# Nanobody variants against a PRC-barrel domain-containing protein

The site on this PRC-barrel domain-containing protein from Micromonosporaceae posed a mixed chemical problem. Its strands and loops placed aliphatic side chains among several aspartates and an arginine, so a binder had to cover nonpolar surface while leaving charged groups either paired or in water.

Target sequence: MSTYSGDLVGRALHARDNRPAGRITAVYHYPVVMCAPAGAVAVSSGLLRRSRLVDLQDADVVDGVLTVPHDRDTIRRAPHAGLGGGGTLSEPDAAKVREHYRSAAQPV

Starting nanobody sequence: EVQLVESGGRLVRTGGSLRLSCAASGFTYDIYQMGWFRQAPGKEREVVAAIAVVIDTTTHASFVKGRFTISRDNAKNTVYLQMNSLKPEDTAVYYCAATTTVGSIGPEAYKYWGQGTQVTVSS

Folding the sequences together gives this model.
């Protein structure tokens, strides 16, 4: 799988309500078996902070900035990105990411 | 402001091939997904294929079974649908669509639509 989506790397990502969440440092695909077309990005919120994985399902563009339907706190608690700089997430890592955001979005 | 113009639909025989094109113009923002949909008379509009252009991921409906391939030409903001091994049940109006929303492939996620191009497959 190609990880050439460099157009996103370096761009800002916003959380729910247009709140800044950091900058995209890498783009990830989910394993094909999971049938998840959106993928994820690694987002860094600070100079000394490891990137967090952010699911892109239902992301949209708000004022030219890619914005996800997740609270900033949800992003700050998400699994860390690995050191690979992109590509396809392992099944265990993809499952952790998807469960993290699924549980945060479903109050029932 | 965004306009999508489909072209390439025509009458073809069973087993034939056809390439549809969708030219997009009027951008004032990034488009993150483009897709092809079709609607046969009396049926609901259904997804054929979609491409999440910023993460380079494509999805095809199960009924195409490798016969159709979506692709994109970044230099011309054009999306293509290559249709091979055509069957009479592929007869429909084919629509190009685009959206800034990521991850959903149903028609409800798409903000911009073309007028459609007719594909007719004869026995």
């Amino acid at each position: 799988m190609s990880t050439y989506s460099g157009d996103l790397v370096g761009r800002a990502l916003h959380a729910r309500d247009n709140r800044p969440a950091g900058r995209i440092t890498a783009v990830y695909h989910y394993p094909v078996v999971m049938c998840a077309p959106a993928g994820a990005v690694a987002v860094s919120s600070g100079l000394l902070r490891r990137s967090r994985l952010v699911d892109l399902q239902d992301a949209d563009v708000v004022d030219g900035v890619l914005t996800v339907p997740h609270d900033r706190d949800t992003i700050r608690r998400a699994p860390h990105a690995g050191l690979g700089g992109g590509g396809t997430l392992s099944e265990p890592d993809a499952a952790k990411v998807r469960e993290h955001y699924r549980s945060a979005a479903q109050p029932v | 402001e965004v306009q999508l113009v489909e072209s390439g639909g025509r009458l073809v025989r069973t087993g034939g091939s056809l390439r549809l094109s969708c030219a997009a113009s009027g951008f004032t923002y990034d488009i993150y997904q483009m897709g092809w949909f079709r609607q046969a008379p009396g049926k609901e509009r259904e997804v054929v294929a979609a491409i999440a252009v910023v993460i380079d991921t494509t999805t095809h409906a199960s009924f195409v079974k490798g016969r159709f391939t979506i692709s994109r030409d970044n230099a011309k903001n054009t999306v293509y649908l290559q249709m091979n091994s055509l069957k009479p049940e592929d007869t429909a109006v084919y629509y190009c669509a685009a959206t800034t929303t990521v991850g959903s492939i149903g028609p409800e996620a798409y903000k911009y639509w073309g007028q459609g191009t007719q594909v007719t497959v004869s026995s």

All structures and binding effects were computed, not measured. Each variant was compared with the template, the best design up to that point. Numbering is sequential along each chain and follows no antibody scheme.

## D30Q

Binder Asp30, in CDR1, formed a salt bridge with target Arg11. Its mutation to glutamine was expected to weaken binding greatly. The variant could not be placed reliably on the target, but losing the charge that paired with Arg11 was a plausible cause.

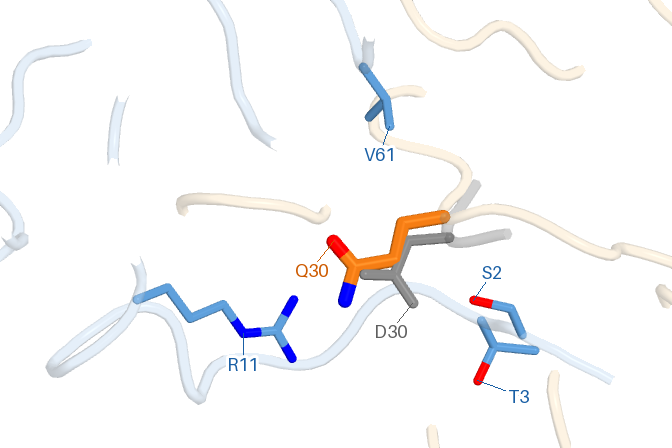
D30Q near target Arg11 and Val61, with the old side chain gray, the new one orange and target residues blue. In every panel, a dashed line is a polar contact in that particular model; some don't hold up in repeat predictions, and the text doesn't count them.

## G103S

Serine replaced binder Gly103 in CDR3, whose backbone hydrogen-bonded to target Gln57. The predicted binding outlook was strongly negative. No dependable pose emerged. Glycine allows backbone angles that other residues resist, and the loop may have needed them.

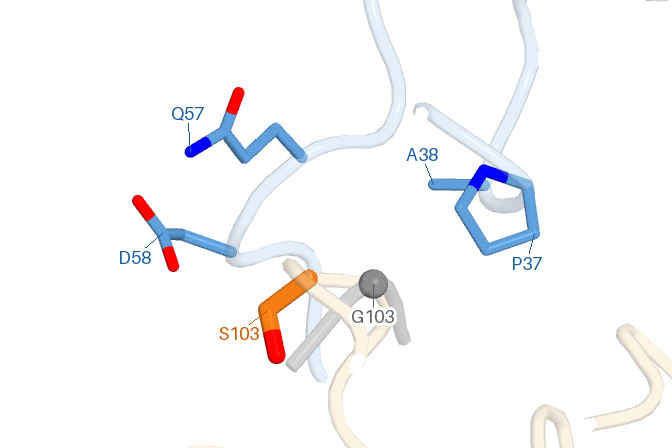
G103S beside target Pro37, Ala38, Gln57 and Asp58.

## D30N

Binder Asp30, the partner of target Arg11, became asparagine. Carrying D30N, the binder formed a weaker modelled interaction than the template did. Its placement was uncertain. Because asparagine keeps aspartate's shape without its charge, the result suggested that the carboxylate mattered.

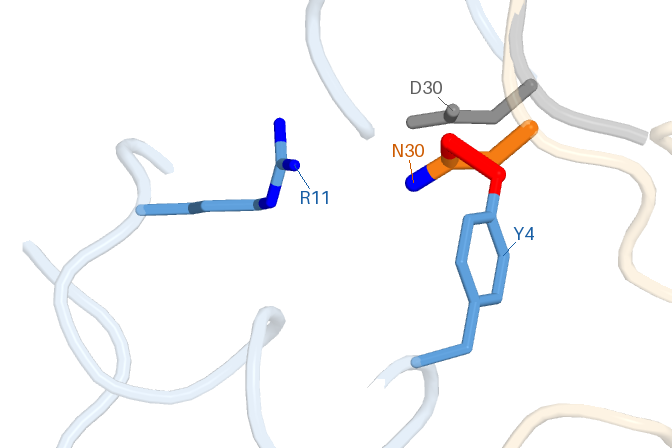
D30N with target Tyr4 and Arg11.

## I55T

Binder Ile55, in CDR2, rested against target Val27 and Ala38 and made a backbone hydrogen bond to His29. Predicted affinity following mutation to threonine turned out lower. Thr55 kept the His29 bond and added one to the backbone of target Pro37, which binder Ala52 now touched. These gains apparently did not repay the lost nonpolar packing.

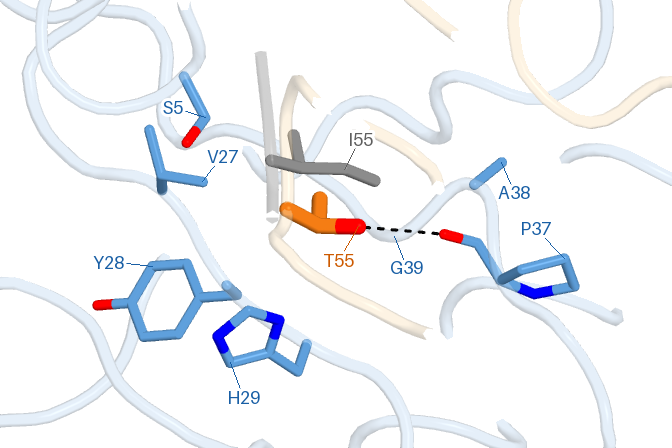
I55T among target Val27, His29, Pro37 and Ala38.

## G103W

Tryptophan replaced binder Gly103, the backbone partner of target Gln57. The mutation was expected to weaken binding severely. The resulting geometry was too uncertain to read contacts from, though an indole could have crowded the interface or distorted the loop.

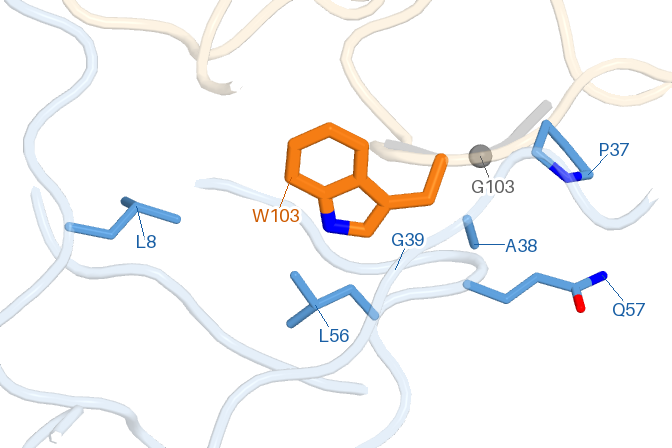
G103W near target Pro37, Ala38, Leu56 and Gln57.

## G103L

Binder Gly103, bonded through its backbone to target Gln57, became leucine. The computed outlook for binding was very poor. No trustworthy arrangement was found, and an aliphatic side chain seemed no more acceptable than an aromatic one.

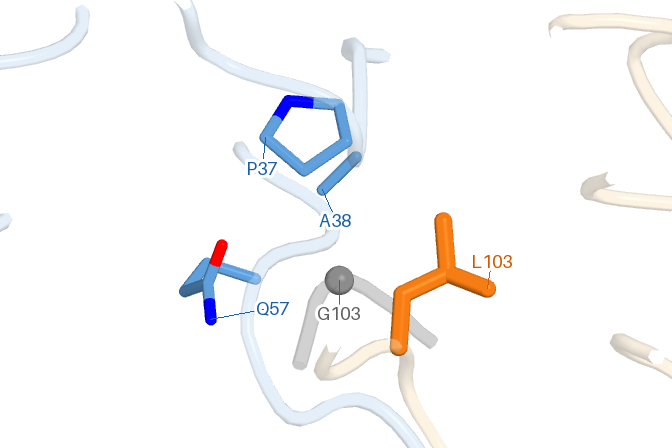
G103L laid onto the template's pose, with target Pro37, Ala38 and Gln57.

## G103T

Threonine put a small, branched side chain at binder Gly103, next to target Gln57. With G103T, the predicted interaction was far weaker than the template's. The pose was again unresolved. Small, large, polar and nonpolar replacements had all fared badly, which pointed to a need for glycine itself.

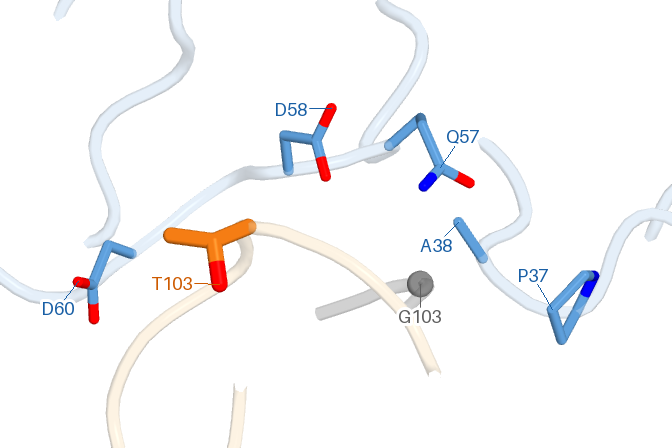
G103T overlaid on the template's pose, near target Pro37, Gln57 and Asp58.

## T100R

Binder Thr100, in CDR3, hydrogen-bonded to target Asp60 and lay against Val61. Computed affinity after mutation to arginine came out much lower. The complex could not be modelled with confidence. Although arginine can pair with aspartate, it was probably too long to reproduce threonine's close fit.

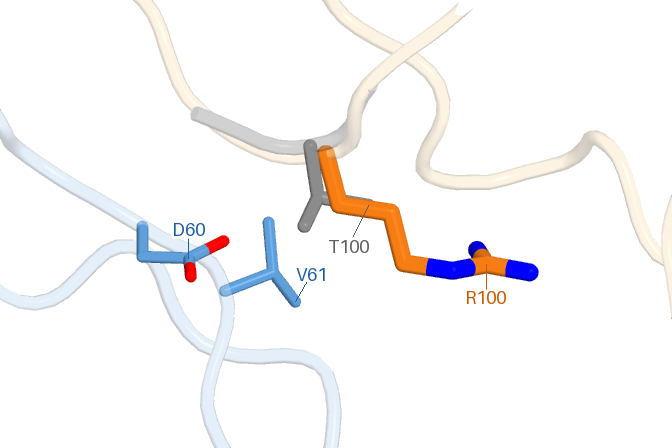
T100R superimposed on the template's pose, with target Asp60 and Val61.

## V102S

Binder Val102, in CDR3, nestled against target Ala38, Leu56 and Ala59, and its backbone paired with those of Asp58 and Ala59. Serine was expected to weaken binding sharply. No reliable binding mode remained, plausibly because a small hydroxyl-bearing side chain could not cover this hydrophobic patch.

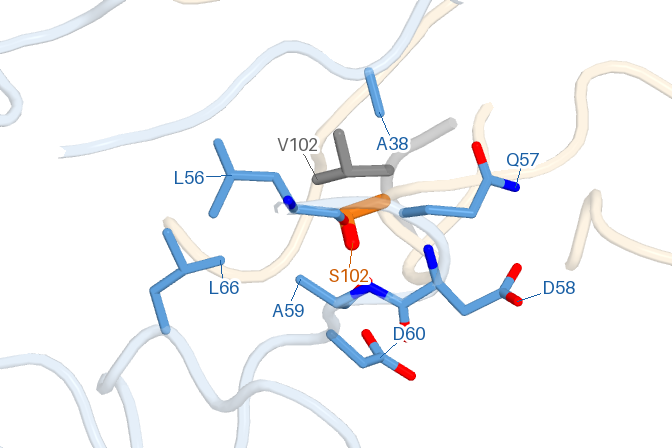
V102S laid onto the template's pose, among target Ala38, Leu56 and Ala59.

## I55Q

Glutamine replaced binder Ile55, which covered target Val27 and Ala38. The modelled binding outlook was negative. The new contacts could not be assigned, but like threonine, glutamine likely made a poor partner for nonpolar surface. The starting design remained the template.

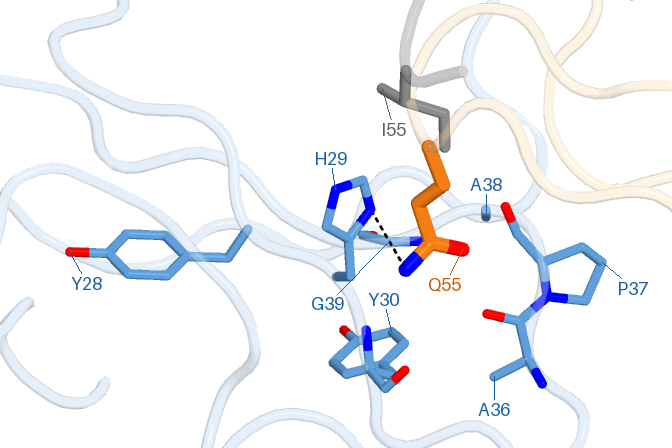
I55Q near target His29, Pro37 and Ala38.

## V102I

Isoleucine added a carbon to binder Val102, which contacted target Ala38, Leu56 and Ala59. Carrying V102I, the binder formed a stronger predicted interaction and became the template. Ile102 kept the backbone pairing and the packing against Ala38 and Leu56, though it no longer packed against Ala59. The larger side chain may have filled the patch more snugly.

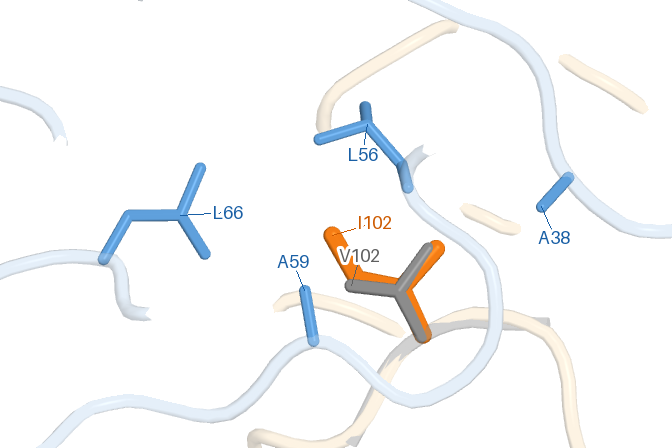
V102I with target Ala38, Leu56, Ala59 and Leu66.

## S104N

Binder Ser104, in CDR3, hydrogen-bonded to target Asp58. Predicted affinity following mutation to asparagine turned out much higher, and S104N was carried forward. Asn104 only grazed target Gln57 and Asp58, so its own contacts did not explain the gain. Elsewhere, binder Tyr32 reached target Leu8 and framework Asn77 reached target Tyr4, suggesting that the nanobody had settled differently.

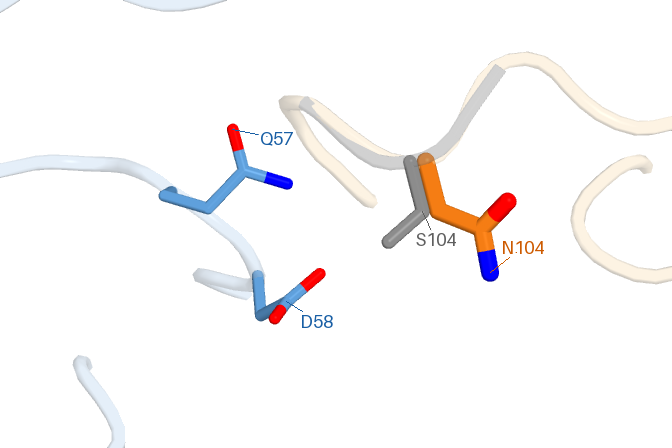
S104N beside target Gln57 and Asp58.

## I55A

In the new template, binder Ile55 touched target Val27, Ala38 and Leu56. Trimming it to alanine was expected to weaken binding greatly. Ala55 kept the backbone bond to target His29 and leaned on that residue, but left the aliphatic cluster. Binder Tyr29 gained packing and Asp30 regained its salt bridge to target Arg11, yet these shifts seemingly could not offset the missing hydrophobic bulk.

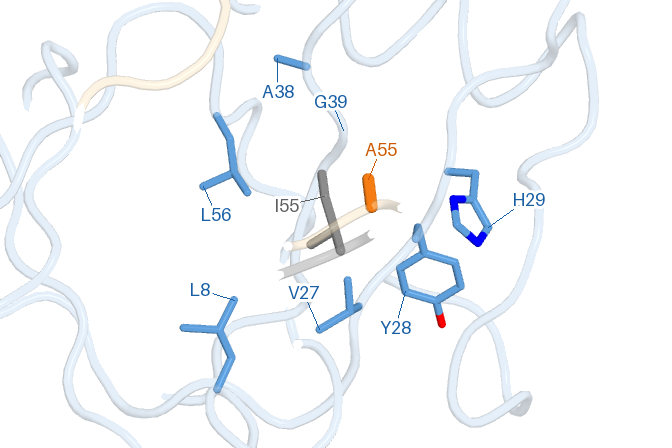
I55A among target Val27, His29, Ala38 and Leu56.

## N104D

Binder Asn104, in light contact with target Gln57 and Asp58, became aspartate. The predicted binding outlook was strongly negative. Asp104 remained just as peripheral, while binder Asp30 lost target Val61 and binder Tyr32 lost its packing with Leu8 and hydrogen bond to Arg11 on the target. Repulsion from Asp58 may have displaced the binder.

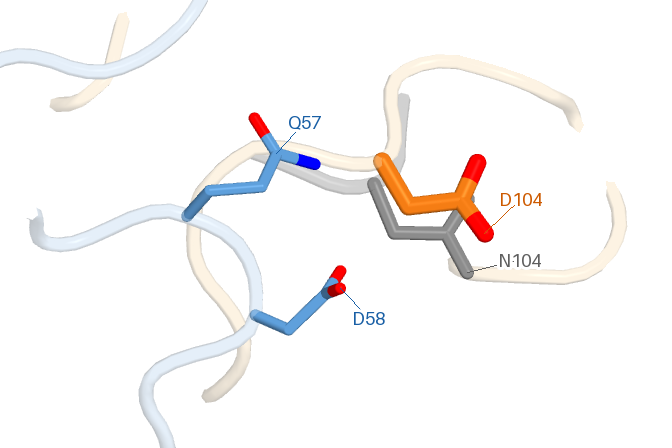
N104D beside target Gln57 and Asp58.

## T101K

Lysine replaced binder Thr101, which lay against target Asp60 from CDR3. With T101K, the modelled interaction roughly matched that of the template, which was retained. Lys101 kept the contact and added a salt bridge to Asp60. The cost of desolvating and ordering a lysine perhaps cancelled that benefit.

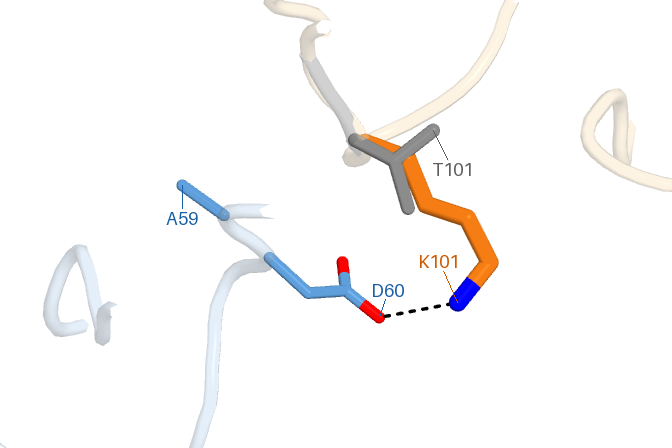
T101K with target Ala59 and Asp60.

## T100A

Binder Thr100, hydrogen-bonded to target Asp60 and touching Val61, was shortened to alanine. Computed affinity turned out far lower. Ala100 still met Val61, but the hydrogen bond vanished, and binder Asp30, Tyr32 and Thr101 also lost packing. Together with T100R, this suggested that a compact hydroxyl-bearing residue helped seat the interface.

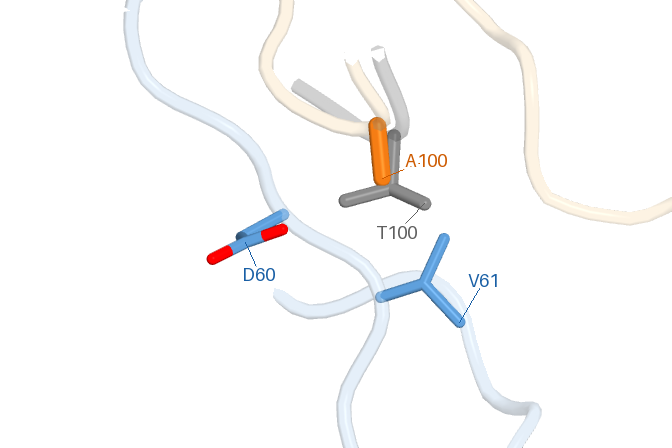
T100A with target Asp60 and Val61.

## D30M

In this template, binder Asp30 rested on target Val61 without a salt bridge. Mutation to methionine was expected to weaken binding. Met30 preserved that contact, while binder Tyr32 lost target Leu8. As with the amides, removing a negative charge near target Arg11 may have hurt, although the contacts here did not establish it.

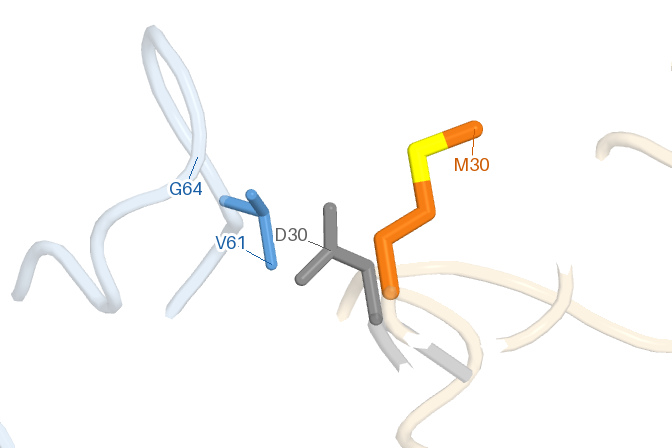
D30M near target Val61 and Gly64.

## Y32L

Binder Tyr32, in CDR1, contacted target Leu8, Arg11, Val61 and Leu66 and hydrogen-bonded to Arg11. With leucine there, the predicted binding outlook was positive, and the mutation was kept. Leu32 touched only Val61, but binder Thr100 gained a backbone hydrogen bond with that residue, and binder Ile102 and Ile105 regained target Ala59 and Pro37, respectively. The smaller side chain may have let CDR3 sit closer.

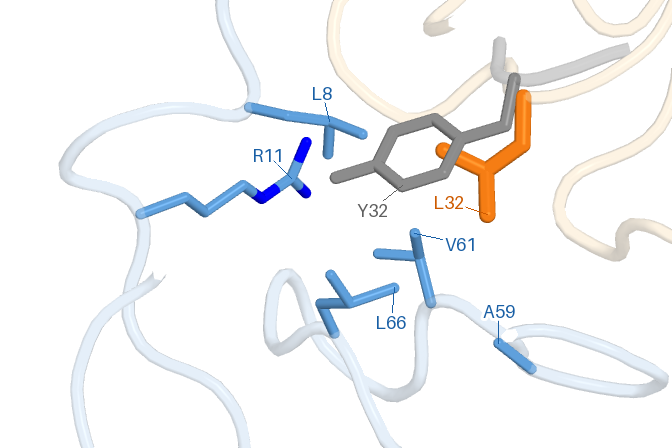
Y32L among target Leu8, Arg11, Val61 and Leu66.

## Y32L+V102I+S104N

The best design in the series carried Y32L+V102I+S104N. It was predicted to bind far better than the starting nanobody, and its interface was modelled with confidence.

Final sequence: EVQLVESGGRLVRTGGSLRLSCAASGFTYDILQMGWFRQAPGKEREVVAAIAVVIDTTTHASFVKGRFTISRDNAKNTVYLQMNSLKPEDTAVYYCAATTTIGNIGPEAYKYWGQGTQVTVSS

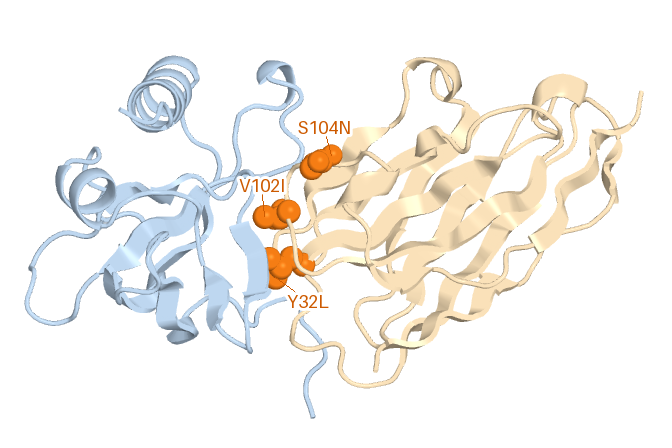
The final complex, with the target pale blue, the binder pale orange and side chains that differ from the start as orange spheres.

## What this target wants from a binder

The predictions favored a CDR3 that paired its backbone with target Asp58, Ala59 and Val61. Within that loop, they preferred threonine at position 100 to bond with target Asp60, isoleucine at 102 to cover target Ala38 and Leu56, glycine at 103 and neutral asparagine at 104. Binder Ile105 on target Pro37 and binder Lys111 on target Asp60 also belonged to the interface, but were never varied.

In CDR2, the models favored a bulky aliphatic residue, Ile55, against target Val27 and Ala38. In CDR1, they favored acidic Asp30 near target Arg11, and leucine over tyrosine at 32, beside target Val61.

The predictions argued against polar replacements at binder positions 55 and 102, truncation at 55 or 100, arginine at 100, a side chain at 103, a neutral residue at 30 and an acid at 104. Extra contacts alone were a poor guide: a new salt bridge at 101 left predicted binding about the same, whereas leucine at 32 touched less of the target than tyrosine and improved it.